User: I have two sequences, each numbered straight along the chain as shown.
Target, the delta subunit of an archaeal 2-oxoglutarate oxidoreductase: MSLNQQTQVSTRGKKSFEVLVIKDRCKECSLCIELCPPKILERDSSYNRFGYRPTRVTDNSKCVGCRICEYACPEFAIFVKEVKQ
Starting design, a nanobody: EVQLAESGGGLVEPGGSLRLSCAASGRGIYIIFLGWGRQAPGKQRELVATIILTGRPVYVDSVKGRFTISRDNAKNTVYLQMNSLKPEDTAVYYCNALVLGPGGYRYLSWGQGTQVTVSS

Computed backbone of the complex, before any changes:
Amino acid sequence: MSLNQQTQVSTRGKKSFEVLVIKDRCKECSLCIELCPPKILERDSSYNRFGYRPTRVTDNSKCVGCRICEYACPEFAIFVKEVKQ
Amino acid sequence: EVQLAESGGGLVEPGGSLRLSCAASGRGIYIIFLGWGRQAPGKQRELVATIILTGRPVYVDSVKGRFTISRDNAKNTVYLQMNSLKPEDTAVYYCNALVLGPGGYRYLSWGQGTQVTVSS
């Protein structure tokens, strides 16, 4: 039993990321949309409880994990989570 | 309010290089991000490169390996070293800054732009 020294298949998986939006915190400032390099964020057509159109993710598979949206959001409404493959 | 002053644009042949500079200034401001965007004729403005709080650069795919963003914290200046330029890189290049202003609010500011033309 050698869990600490297991020989691993050397394949390095491509890192994947998930963008999570807490819609009721969003106040529609658009900073995350303007700053997203792959342009995968847009204004939702729906309104949240407080009358704002929150950010939605159009294509999560294109997220590059930069966390710019997370750092820019003044309401702490958007986060980037690494997903293991 | 932040002031952004770009320089370094010009005309260059394909395969050439240019170095853009952008100095940020203003009273009572803190710069969270500095970066570059560009707008080609007839197209929407796109982000090109950003340098985030950790100092890690982020690039769009079309410029990876050719462009390098760097920041001089002492001068509040960001640089974009553009190598192996292609005609497709022709655009007005804009500096941008995400700023933490007085009262703790955040805003995105764009400079006036500097023209880069890659042409024979």
Where does the nanobody sit, and how far can the answers be trusted?

Advisor: Everything here is an in silico prediction: both the structures and the verdicts on binding come from a model's interface score, and nothing is measured. The modelled site on the target combines helix residues (Leu31, Glu34, Leu35, Ile68, Tyr71, Ala72) with loop residues (Cys36, Pro37, Lys39, Cys66, Arg67, Cys73, Pro74). Much of it is greasy. On the nanobody, Phe33 in CDR1, Thr50, Ile52 and Val58 in or beside CDR2, and Leu98, Arg106 and Leu108 in CDR3 all reach it, helped by framework residues Leu47 and Val60. Each mutant is compared with the reference, the best design so far, and replaces it only if it ranks better.

User: Start with CDR2. What does I52N do, trading Ile for Asn?

Advisor: I52N is predicted to be harmless, with computed binding about level, so the reference stays as it is. In the reference, Ile52 rests against the target's Ile68 and Tyr71. Asn52, smaller and polar, holds no lasting contact with the target. Why that loss costs nothing in the calculation isn't clear from the contacts.

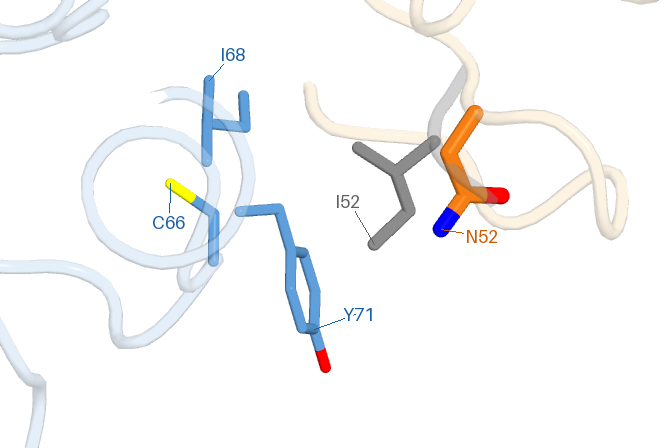
I52N close-up, with the old side chain gray, the new one orange and the target's Cys66, Ile68 and Tyr71 blue. The close-ups each come from a single predicted structure, whose polar contacts are dashed; the text goes by what most predictions agree on, which may be fewer bonds.

User: Now CDR1: the swap is F33E, an aromatic ring for an acid. How does it fare?

Advisor: Computed binding goes down. Phe33 sits against the target's Ile68, a purely hydrophobic neighbor. With Glu33 the model no longer commits to a placement, so no new contacts can be read. A likely reason is that a negative charge gains little beside a greasy side chain.

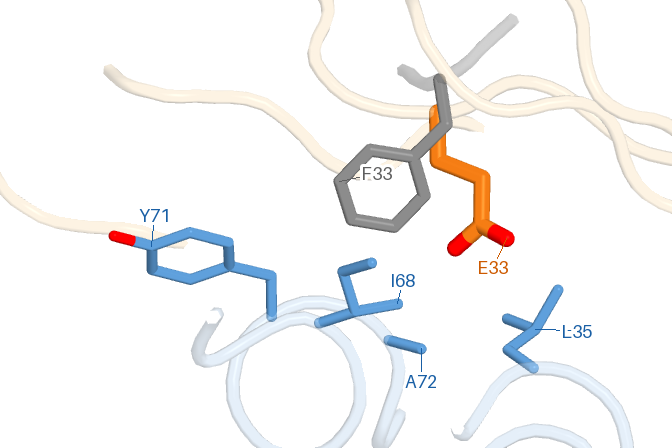
F33E close-up, with the target's Leu35, Ile68, Tyr71 and Ala72.

User: In CDR3, L108F keeps the side chain hydrophobic but makes it a bulkier ring. Is that tolerated?

Advisor: No, the calculation disfavors it. Leu108 lies against the target's Glu34 and Leu35, and the mutant has no pose the model trusts. Since Phe is greasy too, lost hydrophobicity is a poor explanation; the larger, rigid ring may simply fit less well.

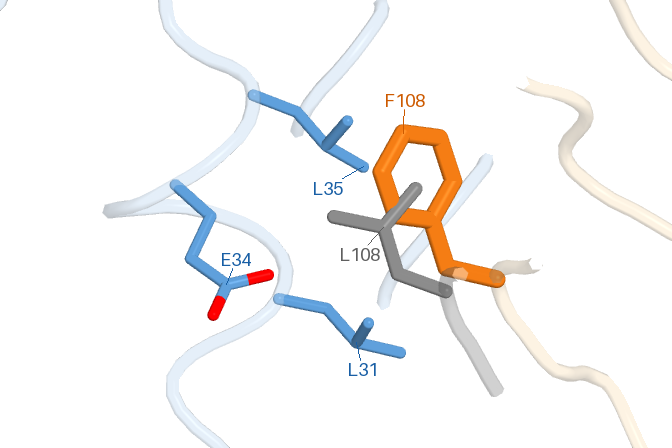
L108F close-up, with the target's Leu31, Glu34 and Leu35.

User: What about R106W, also in CDR3, where a long charged side chain gives way to a large aromatic one?

Advisor: This swap is predicted to be harmful. The side chain of Arg106 hydrogen-bonds to the target's backbone at Tyr71, Ala72 and Cys73, and also rests on Pro74. Trp106 leaves the model without a dependable pose. Trp has bulk to offer, but probably can't replace Arg's several hydrogen bonds.

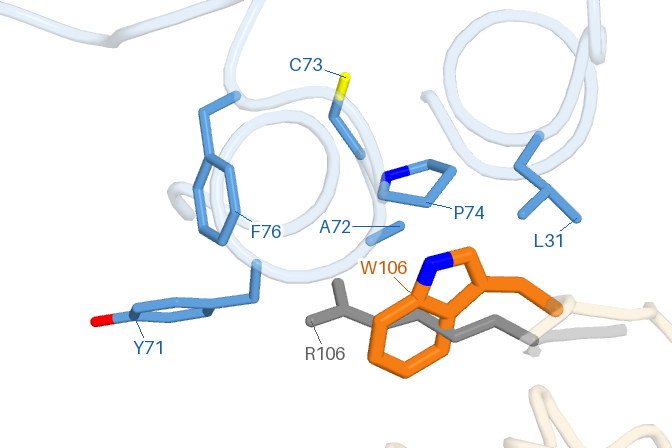
R106W close-up, the mutant laid onto the earlier design's pose, with target residues including Tyr71, Ala72, Cys73 and Pro74.

User: Next is V58H, at the far end of CDR2. Does His suit that spot?

Advisor: Not by this prediction: computed binding drops. Val58 is a compact, greasy side chain touching the target's Pro37, Cys66 and Ile68. The model can't place the His58 mutant with confidence. His is larger and more polar, which plausibly makes it a poorer match for these neighbors.

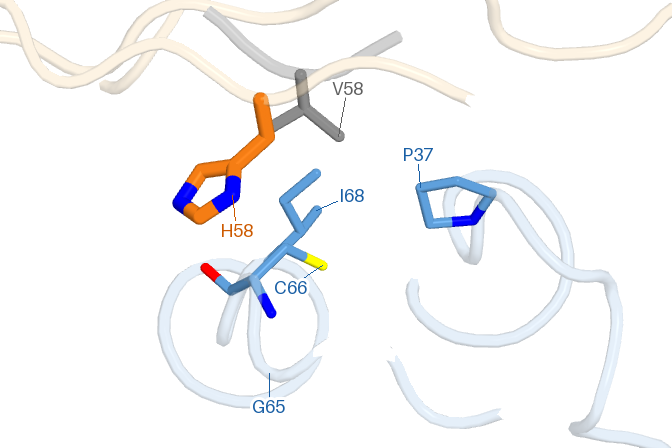
V58H close-up, with the target's Pro37, Gly65, Cys66 and Ile68.

User: And L98E, which puts an acid into CDR3?

Advisor: It is disfavored by the calculation. Leu98 nestles among the target's Leu31, Leu35 and Ala72, all hydrophobic. Once Glu98 takes its place, the predicted pose is too uncertain to interpret. Burying a charge among such residues is usually costly, and that probably applies here.

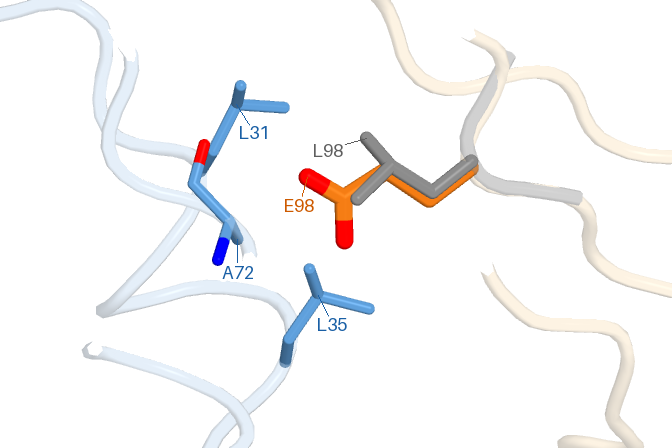
L98E close-up, the mutant laid onto the earlier design's pose, with the target's Leu31, Leu35 and Ala72.

User: Back to position 52, this time with I52F. What does a Phe do there?

Advisor: I52F is predicted to be helpful, and it is carried forward: the reference now has Phe52. The partners are unchanged, because Phe52 touches the target's Ile68 and Tyr71 just as Ile52 does. The gain may come from a larger hydrophobic surface against the same two residues.

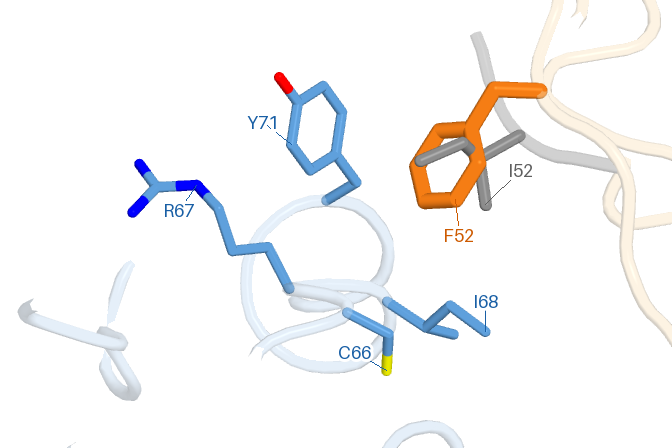
I52F close-up, with the target's Cys66, Arg67, Ile68 and Tyr71.

User: With Phe52 in place, F33Y adds only a hydroxyl to the CDR1 ring. How much does that matter?

Advisor: A great deal, by this prediction: computed binding falls sharply. In the new reference, Phe33 touches the target's Leu35 as well as Ile68. Tyr33 gives no confidently modelled interface. The added polar group is probably unwelcome next to two greasy side chains, though so large a drop is more than the contacts alone explain.

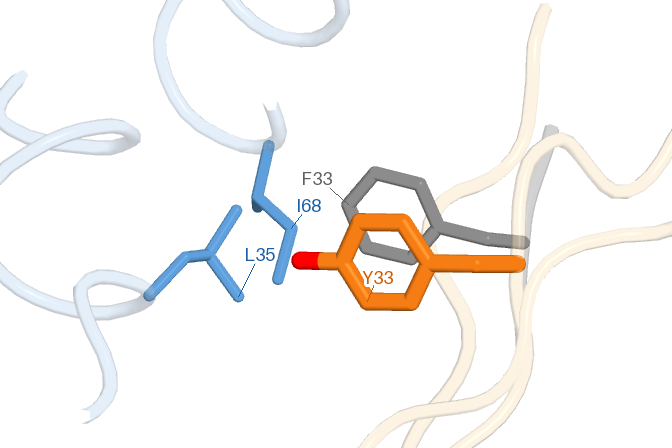
F33Y close-up, with the target's Leu35 and Ile68.

User: Now F52R, putting a positive charge where the new Phe sits. What happens?

Advisor: The swap is predicted to be harmful, so Phe52 stays. That ring lies against the target's Ile68 and Tyr71, while the Arg52 mutant has no settled placement. Arg is long enough to reach out, but its charge is likely a poor substitute for a greasy ring here.

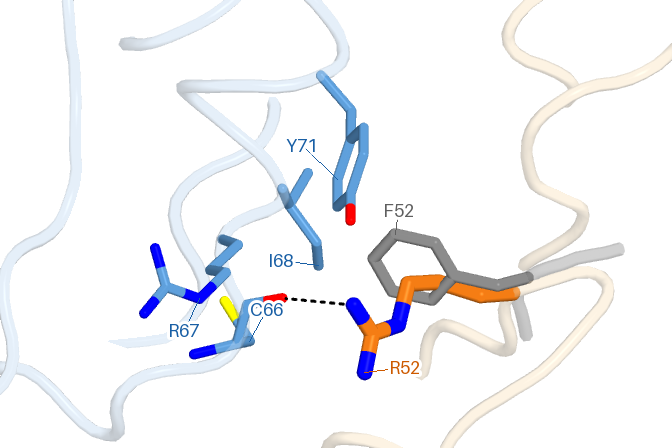
F52R close-up, with the target's Cys66, Arg67, Ile68 and Tyr71.

User: F33S shrinks the CDR1 side chain to something small and polar. Is that better suited?

Advisor: It isn't; computed binding goes down. Phe33 covers the target's Leu35 and Ile68, and the model offers no reliable pose with Ser33. A side chain this small and polar presumably leaves both of them poorly covered.

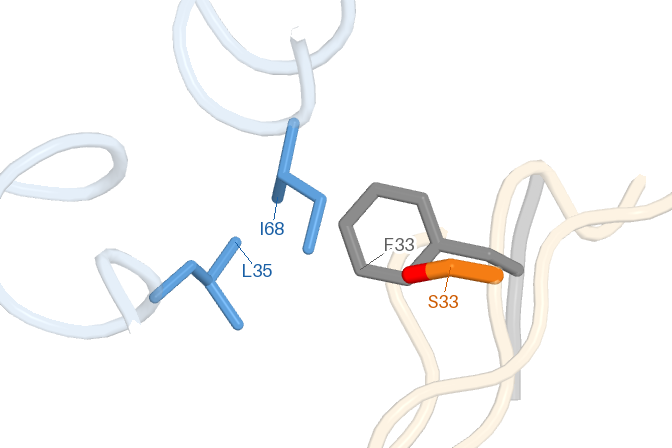
F33S close-up, with the target's Leu35 and Ile68.

User: R106I tries a medium-sized greasy side chain in place of the CDR3 Arg. Does it hold up?

Advisor: No, it is strongly disfavored by the calculation. In the current reference, Arg106 hydrogen-bonds to the target's backbone at Tyr71 and Ala72, and lies against Ala72 and Pro74. The Ile106 mutant can't be posed with confidence. Ile's side chain can't form hydrogen bonds at all, which is a likely cause.

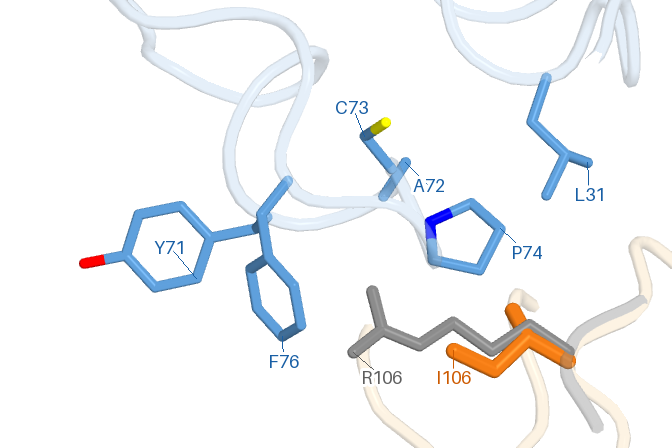
R106I close-up, the mutant laid onto the earlier design's pose, with target residues including Tyr71, Ala72 and Pro74.

User: What if position 33 carries a positive charge, as in F33R?

Advisor: Computed binding goes down steeply. Phe33's contacts with the target's Leu35 and Ile68 have no trustworthy counterpart in the mutant, whose pose stays unresolved. As with Glu33, a charge seems ill-suited to this hydrophobic patch, whatever its sign.

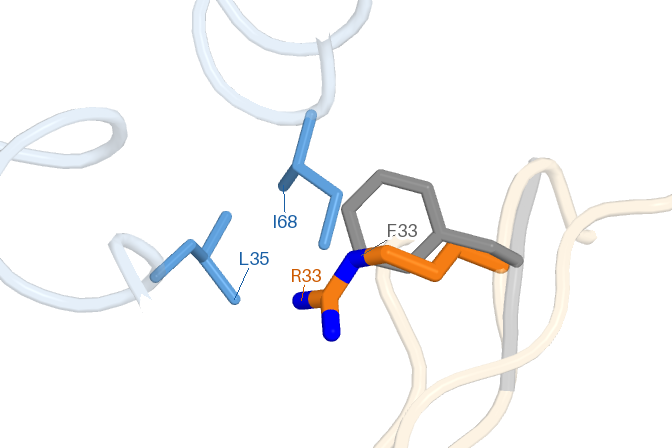
F33R close-up, the mutant laid onto the earlier design's pose, with the target's Leu35 and Ile68.

User: L108H puts a polar ring at the CDR3 position where Phe was tried. How does it compare with the reference?

Advisor: It ranks below it; the swap is predicted to be harmful. Leu108 now touches mainly the target's Leu35, and His108 yields no pose worth reading in detail. His is both ring-shaped and more polar than Leu, and either feature could be at fault.

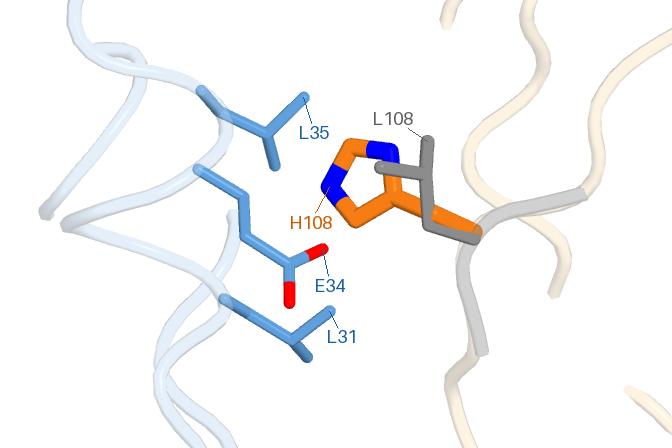
L108H close-up, the mutant laid onto the earlier design's pose, with the target's Leu31, Glu34 and Leu35.

User: F52Y keeps the CDR2 ring and adds a hydroxyl. Does the site accept it?

Advisor: The calculation disfavors it, so Phe52 remains. Phe52 lies on the target's Ile68 and Tyr71, and with Tyr52 the model loses confidence in the interface. Being aromatic is evidently not sufficient; the extra polar group may be what hurts.

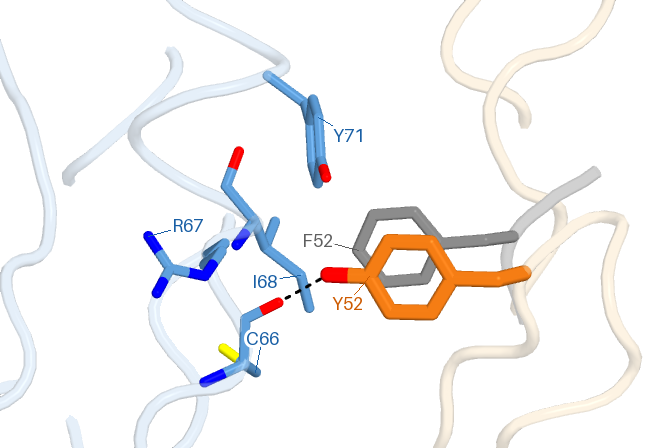
F52Y close-up, with the target's Cys66, Arg67, Ile68 and Tyr71.

User: L100R changes a CDR3 residue that has no lasting contact with the target. Can it matter?

Advisor: Yes, it is predicted to be helpful, and the reference now carries Arg100 alongside Phe52. Yet Arg100 makes no steady contact with the target either, just like Leu100 before it. The contacts therefore don't explain the gain, and it can't be credited to a new interaction.

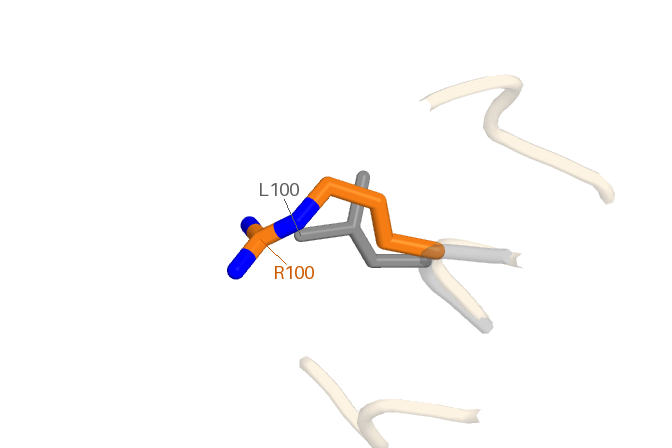
L100R close-up; no target residue is close enough to be drawn.

User: On that reference, F33L swaps the CDR1 ring for a smaller, branched greasy side chain. What is the result?

Advisor: Computed binding goes up by a large margin, and Leu33 joins the reference. Phe33 touches the target's Leu35 and Ile68, whereas Leu33 moves to Tyr71. The neighboring Ile32, unchanged itself, also gains contact with Tyr71. A smaller side chain that stays hydrophobic may let both residues share that ring.

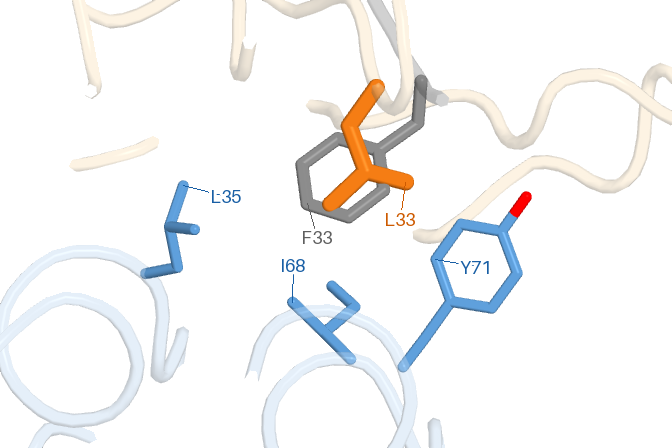
F33L close-up, with the target's Leu35, Ile68 and Tyr71.

User: F52R can now be tried with Leu33 and Arg100 present. Does the changed background alter its effect?

Advisor: It doesn't rescue it: this mutant is strongly disfavored. Here the contacts can be read. Arg52 keeps the target's Tyr71 but gives up Ile68, and elsewhere in CDR2 the side chain of Arg56 loses its hydrogen bond to the target's backbone at Cys66. Exchanging a greasy ring for a charge probably weakens this corner.

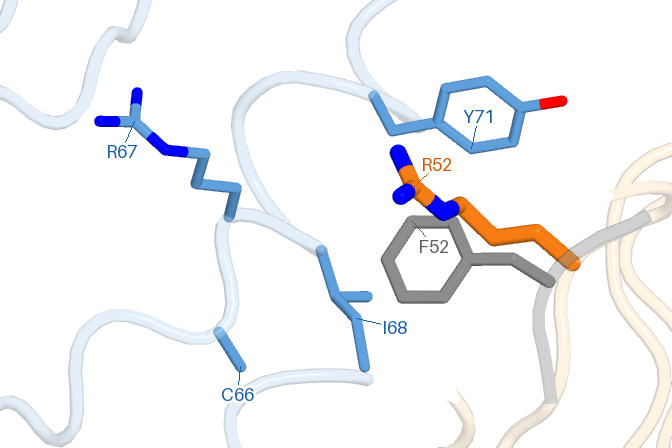
F52R close-up on the newer reference, with the target's Cys66, Arg67, Ile68 and Tyr71.

User: And T50Y, which puts a big aromatic side chain at the start of CDR2?

Advisor: It is predicted to be very harmful, so Thr50 stays. Thr50 touches the target's Ile68, while Tyr50 leans on Leu35 instead. Leu108 picks up Leu31, so the mutant isn't short of contacts. Tyr's bulk may disturb the surrounding fit, but that is only an inference.

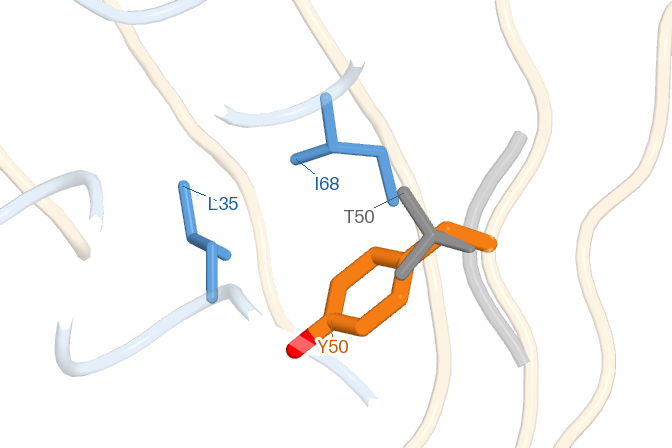
T50Y close-up, with the target's Leu35 and Ile68.

User: Which design ends up best, and how does it hold the target?

Advisor: The best is the mutant that brings in F33L, on top of I52F and L100R. Its computed binding is far better than the starting design's, and its interface is modelled with confidence. Ile32, Leu33 and Phe52 gather on the target's Tyr71, with Phe52 also on Ile68. Arg106 and Arg56 hydrogen-bond through their side chains to the target's backbone, at Tyr71 and Ala72 and at Cys66 respectively. Arg45 adds a hydrogen bond from its own backbone to Lys39.
Final design: EVQLAESGGGLVEPGGSLRLSCAASGRGIYIILLGWGRQAPGKQRELVATIFLTGRPVYVDSVKGRFTISRDNAKNTVYLQMNSLKPEDTAVYYCNALVRGPGGYRYLSWGQGTQVTVSS

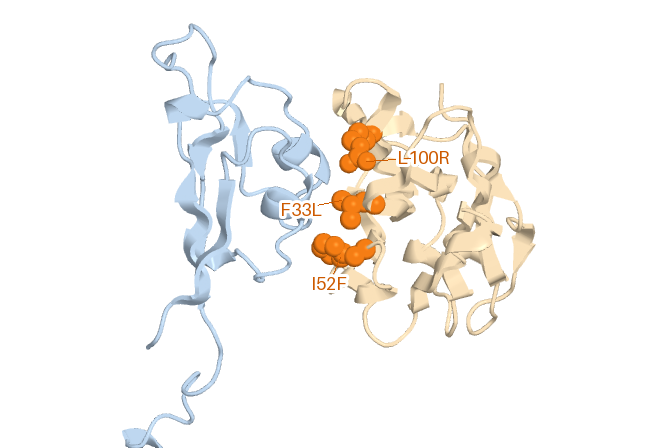
The whole final complex, target pale blue and nanobody pale orange, with the side chains that differ from the start as orange spheres.

User: So what does this target want from a binder?

Advisor: The predictions favor a greasy core framed by a few well-placed hydrogen bonds. At position 33, Leu does best; Phe is workable, while Tyr, Ser, Glu and Arg all rank lower than Phe. Leu33 is only tested with Phe52 and Arg100 present, so its benefit may depend on them. Position 52 favors Phe over Ile, Tyr or Arg. Asn matches Ile there, so contact at this position isn't strictly essential.

Leu is the best choice tried at 98 and 108, against the target's Leu31 and Leu35 region: Glu fails at 98, and both Phe and His at 108. Compact side chains suit the neighborhood of Ile68, with Val58 preferred to His and Thr50 to Tyr. Position 106 calls for Arg, whose hydrogen bonds neither Trp nor Ile appears to replace. Arg100 helps for reasons the contacts don't show, so it is a weaker guide to design.

What to avoid, then, is charge or added polarity in the greasy core, extra bulk at 50 or 108, and the loss of Arg106. More contact isn't automatically better, as T50Y shows. All of this describes what the model prefers; whether any of these designs binds is still unknown.